User: How can an antibody grip a surface where aromatic rings lie among charged side chains and exposed loop backbone? The target is acylphosphatase from Sorangium cellulosum.

Target: MGLKQVQLFVRGRVQGVFFRASTQREAKRLGLTGWVKNRSDGSVEVLAEGEEDELKELIAWANRGPSAARVERVDVRWRGFSGDFFDFRITD

Starting Fv: VH: QVQLVQSGAEVKKPGASVKVSCKASGYDFTKGIIHWVRQAPGQGLEWMGYINSRFNVQKYAQNFQDRVTMTRDTSISTAYMELSRLRSDDTAVYYCARGSPDEPIPGGLLYWGQGTTVTVSS VL: DIVMSQSPSSLSASVGDRVTITCKSSQSILYEGFDEYFLAWYQQKPGKSPKLLIYWADSLESGVPDRFSGSGSGTDFTLTISSLQPEDFATYYCQQYSNGNTFGQGTKLEIK

Reply: It must cover the rings while giving buried polar groups new partners. All structures and outcomes here come from computation, not measurement. Each mutant is compared with the template, the best design so far, and numbering is sequential along each chain.

User: What does VH p.Ile33Val do?

Reply: It is predicted to diminish binding sharply. In CDR-H1, Ile33 rests against target Asp84, Phe85 and Phe86. The mutant has no reliable pose, perhaps because the shorter valine underfills that space.

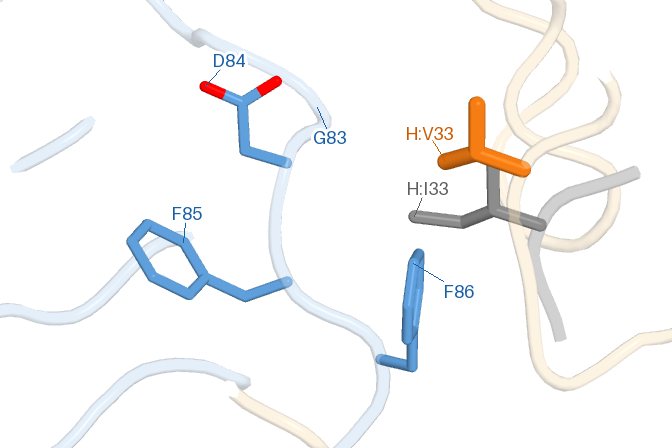
VH p.Ile33Val, with the old side chain gray, the new one orange and target Gly83 to Phe86 blue. Only one of the repeated predictions is pictured each time, with dashes for its possible hydrogen bonds; a bond that most other predictions lack is treated as absent in the text.

User: And VH p.Lys31Asn with VL p.Phe38Tyr?

Reply: The pair scores far below the template and cannot be placed confidently. VH Lys31 forms a salt bridge with target Asp87, which neutral asparagine cannot reproduce. VL Phe38 has no consistent contact, but either mutation could be responsible.

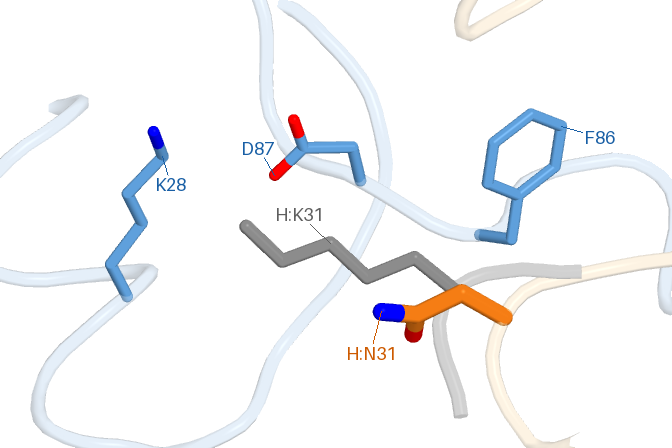
VH p.Lys31Asn beside target Lys28, Phe86 and Asp87.

User: VH p.Tyr50Thr with VH p.Asn52Pro?

Reply: This is expected to be a much weaker binder, with no dependable pose. Between them, the original CDR-H2 residues hydrogen-bond to target Asp84 and the backbone of Ser82, Gly83 and Phe85. Threonine probably falls short, and proline has no hydrogen-bond donor.

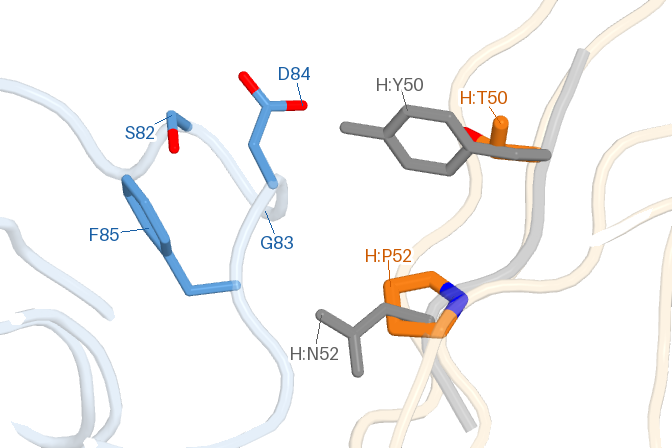
VH p.Tyr50Thr and p.Asn52Pro overlaid on the template pose, with target Ser82 to Phe85.

User: VH p.Ser100Ile with VH p.Pro106Arg?

Reply: The mutant underperforms badly in silico. In CDR-H3, Ser100 grazes target Phe86 and Pro106 lies against Phe85. Larger residues may crowd these rings, though the mutant's placement is uncertain.

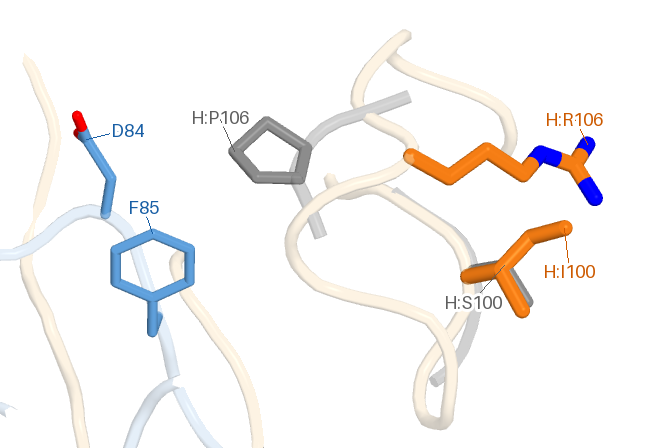
VH p.Ser100Ile and p.Pro106Arg overlaid on the template pose, with target Asp84 and Phe85.

User: What about VH p.Lys59Leu with VH p.Pro106Asp?

Reply: They are expected to reduce affinity greatly, and no convincing pose emerges. VH Lys59 only brushes target Ser82. Aspartate at VH 106 plausibly suits neither target Phe85 nor the acidic Asp84, but its effect is not isolated.

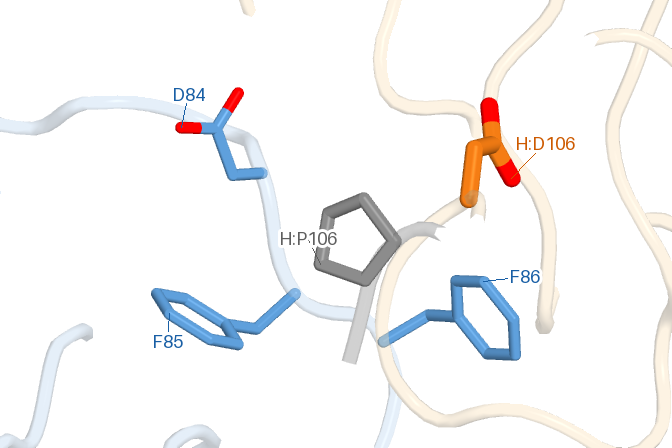
VH p.Pro106Asp near target Asp84, Phe85 and Phe86.

User: VH p.Asn52Leu with VL p.Tyr31Phe?

Reply: This mutant scores far below the template, its pose unresolved. Leucine cannot make asparagine's hydrogen bonds to the target backbone. VL Tyr31, lightly touching target Leu47 and Phe85, loses its hydroxyl, and either loss could matter.

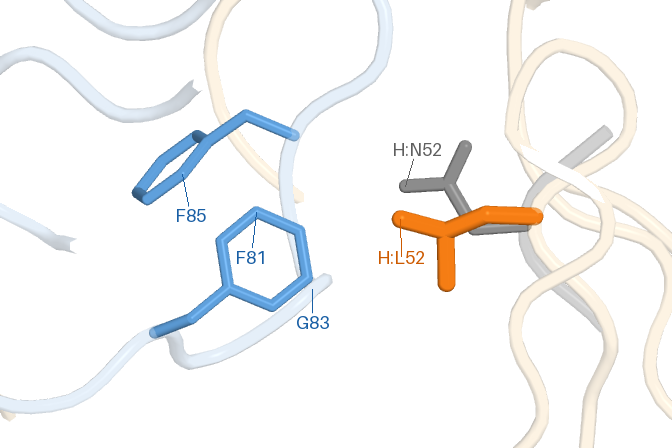
VH p.Asn52Leu overlaid on the template pose, with target Phe81, Gly83 and Phe85.

User: VL p.Gly33Asp?

Reply: It is predicted to diminish binding severely. The backbone of this CDR-L1 glycine hydrogen-bonds to target Lys37. Aspartate gives no trustworthy pose, possibly because nearby target Glu45 repels it.

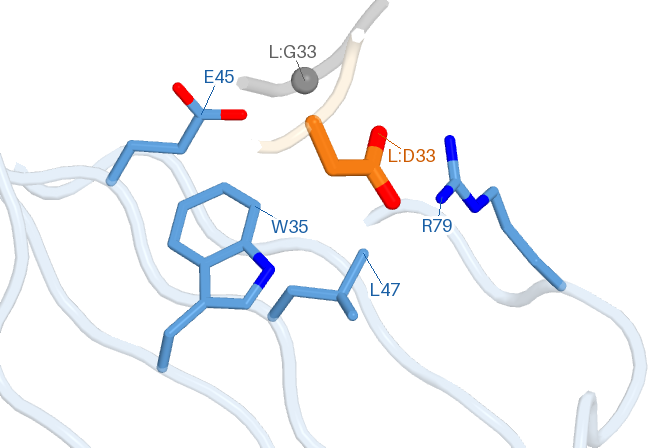
VL p.Gly33Asp with target Trp35, Glu45, Leu47 and Arg79.

User: And VL p.Tyr31Met?

Reply: It underperforms heavily in silico and has no reliable placement. The tyrosine's light contacts do not explain so large a drop.

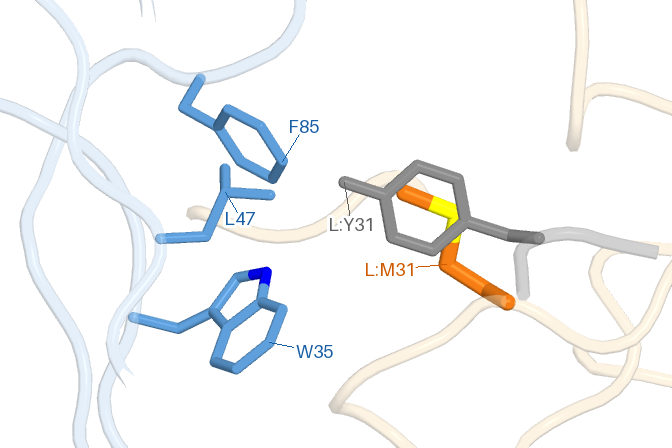
VL p.Tyr31Met beside target Trp35, Leu47 and Phe85.

User: VH p.Lys31Asp?

Reply: The charge reversal is expected to reduce affinity greatly, leaving the pose uncertain. Although the lysine sits near target Lys28, a like charge, both replacements suggest that its pairing with Asp87 matters more.

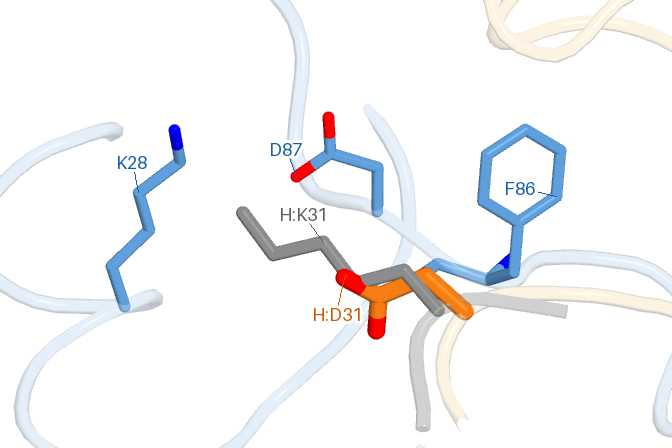
VH p.Lys31Asp with target Lys28, Phe86 and Asp87.

User: VH p.Glu103Gln?

Reply: It scores about level with the template, which remains the starting design. The salt bridge to target Arg89 gives way to glancing contacts with Arg89 and Phe86. VH Pro101 gains a backbone hydrogen bond to Arg89, which may compensate.

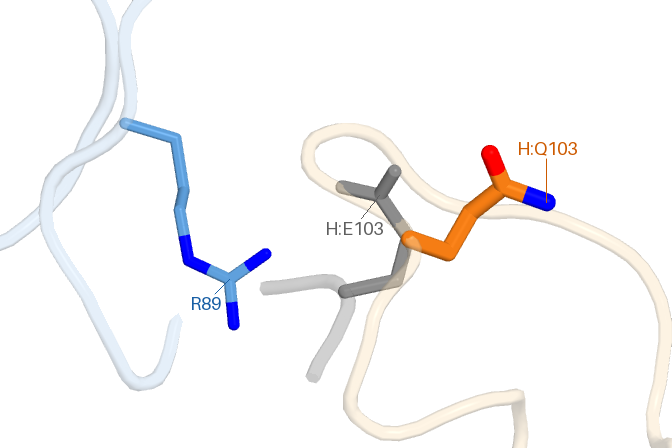
VH p.Glu103Gln beside target Arg89.

User: VL p.Gly33Ser with VL p.Ser98Ala?

Reply: The pair is predicted to boost binding greatly, and this mutant becomes the template. VL Ser33 keeps the backbone bond to target Lys37, lies against Trp35 and hydrogen-bonds to Glu45, which may welcome a hydroxyl where it repels a carboxylate. Elsewhere, VL Tyr31 gains a hydrogen bond to target Trp35, VH Pro101 a backbone bond to Arg89, and VH Tyr50 packing against Gly83. VL position 98 makes no lasting contact either way, so Ser33 is the likelier contributor, though it is not tested alone.

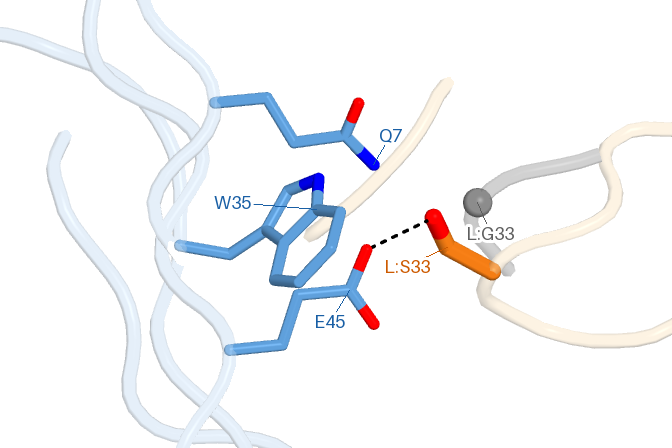
VL p.Gly33Ser with target Gln7, Trp35 and Glu45.

User: VH p.Arg54Lys?

Reply: It is expected to enhance affinity and is carried forward. In the template, this CDR-H2 arginine hydrogen-bonds to the backbone of target Gly31 and Phe86, whereas lysine leans on Thr33. That exchange does not readily explain the gain.

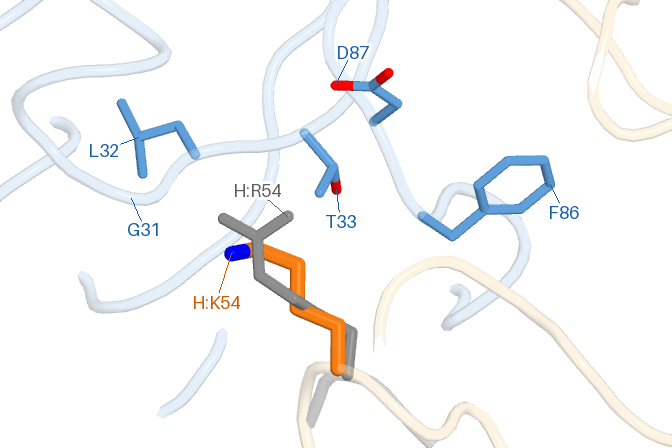
VH p.Arg54Lys near target Gly31, Thr33 and Phe86.

User: VH p.Asn52Leu with VH p.Phe55Leu?

Reply: This is expected to be a far weaker binder, lacking a credible pose. Leucine again removes the amide at VH 52. The second leucine probably covers less of target Leu3, Thr33, Gly50 and Phe81 than the phenylalanine ring does.

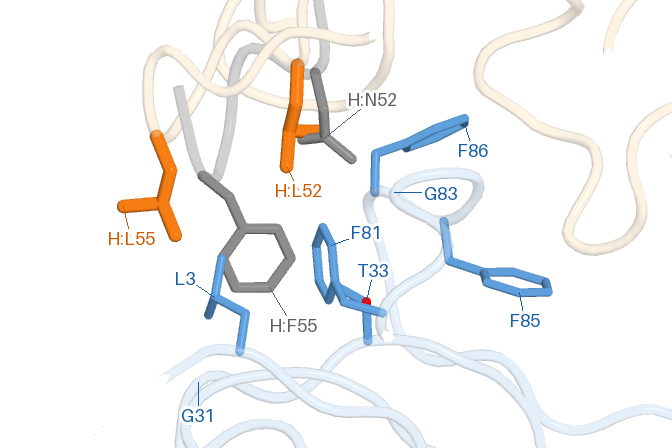
VH p.Asn52Leu and p.Phe55Leu overlaid on the template pose, with target Leu3, Thr33, Phe81, Gly83 and Phe85.

User: VH p.Thr30Ile with VH p.Ser53Val?

Reply: The mutant outperforms the template in silico, and both mutations are kept. Neither position contacts the target consistently before or after, although VH Lys54 now also rests on target Gly31. The more hydrophobic residues might settle the loops, but the contacts leave the cause open.

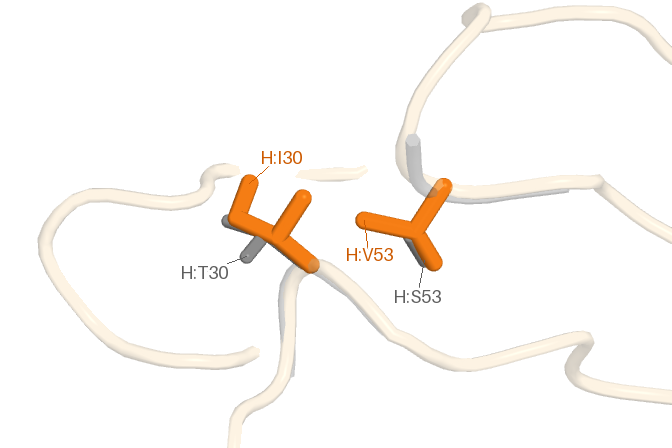
VH p.Thr30Ile and p.Ser53Val, with no target residue close enough to draw.

User: VH p.Ile33Met with VH p.Pro101Trp?

Reply: Together they score far below the template. Methionine retains target Asp84 and Phe86 but loses Phe85, while tryptophan keeps the backbone bond to Arg89 and reaches Phe86. Other contacts shift, with VH Lys54 leaving target Gly31 and VH Val57 meeting Leu3. A poorer fit at VH 33 would agree with the valine result, but tryptophan may contribute.

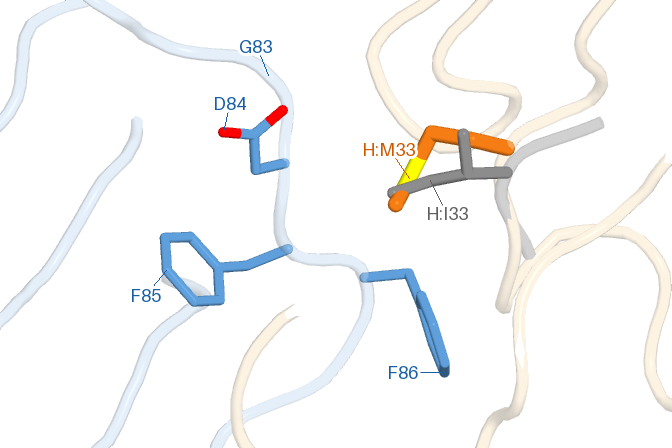
VH p.Ile33Met beside target Gly83 to Phe86.

User: VH p.Ile33Tyr?

Reply: It is predicted to diminish binding steeply, with no secure pose. Tyrosine may be too bulky to sit against target Asp84, Phe85 and Phe86. Since smaller valine also fares poorly, this spot seems to favor isoleucine's particular shape.

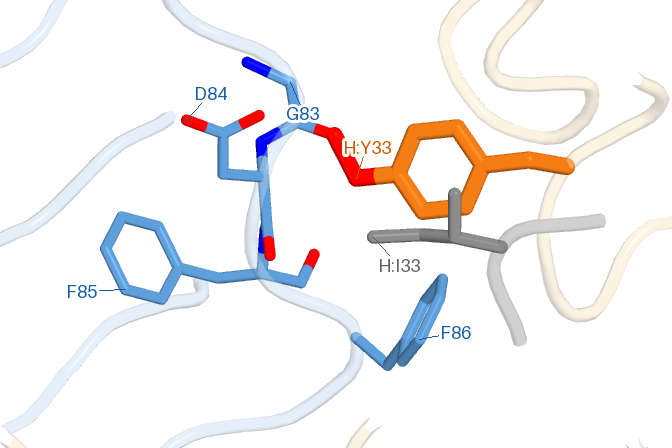
VH p.Ile33Tyr with target Gly83 to Phe86.

User: VH p.Ile105Trp?

Reply: It underperforms in silico and is not kept. Isoleucine lies against target Trp35, while tryptophan contacts Phe85 and Thr91 instead. VH Pro106 gains target Phe85 but VH Pro104 loses Thr91, suggesting that the large ring rearranges CDR-H3 packing at a net cost.

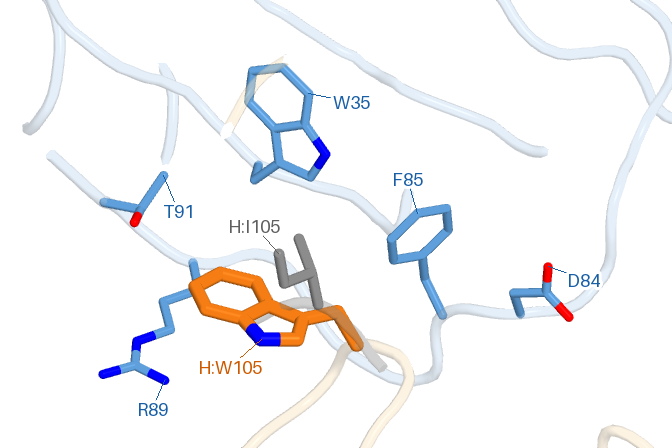
VH p.Ile105Trp among target Trp35, Phe85 and Thr91.

User: Which design is best overall?

Reply: The one carrying VH p.Thr30Ile, p.Ser53Val and p.Arg54Lys with VL p.Gly33Ser and p.Ser98Ala. It is expected to be a much stronger binder than the start, and its interface is confidently modelled.

Final Fv: VH: QVQLVQSGAEVKKPGASVKVSCKASGYDFIKGIIHWVRQAPGQGLEWMGYINVKFNVQKYAQNFQDRVTMTRDTSISTAYMELSRLRSDDTAVYYCARGSPDEPIPGGLLYWGQGTTVTVSS VL: DIVMSQSPSSLSASVGDRVTITCKSSQSILYESFDEYFLAWYQQKPGKSPKLLIYWADSLESGVPDRFSGSGSGTDFTLTISSLQPEDFATYYCQQYANGNTFGQGTKLEIK

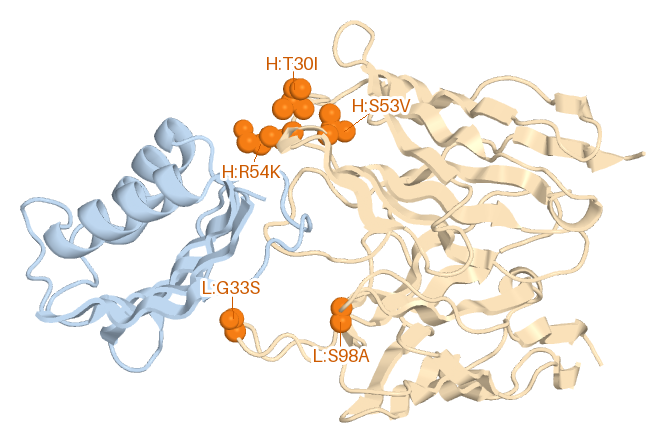
The final complex, with the target pale blue, the binder pale orange and side chains that differ from the start as orange spheres.

User: What does this target want from a binder?

Reply: Along the target loop from Phe81 to Asp87, the predictions favor isoleucine at VH 33, a positive charge at VH 31, hydrogen-bonding tyrosine and asparagine at VH 50 and 52, and phenylalanine at VH 55. Around target Trp35 and Glu45, they favor tyrosine at VL 31, a small hydroxyl side chain at VL 33 and isoleucine at VH 105. They also prefer lysine at VH 54 and branched hydrophobic residues at VH 30 and 53, while the salt bridge from VH 103 appears dispensable. Several of these preferences rest on paired mutations.

The predictions argue against aspartate at VH 31 or VL 33, resizing VH 33, removing the amide at VH 52, tryptophan at VH 105 and, less certainly, charge at VH 106.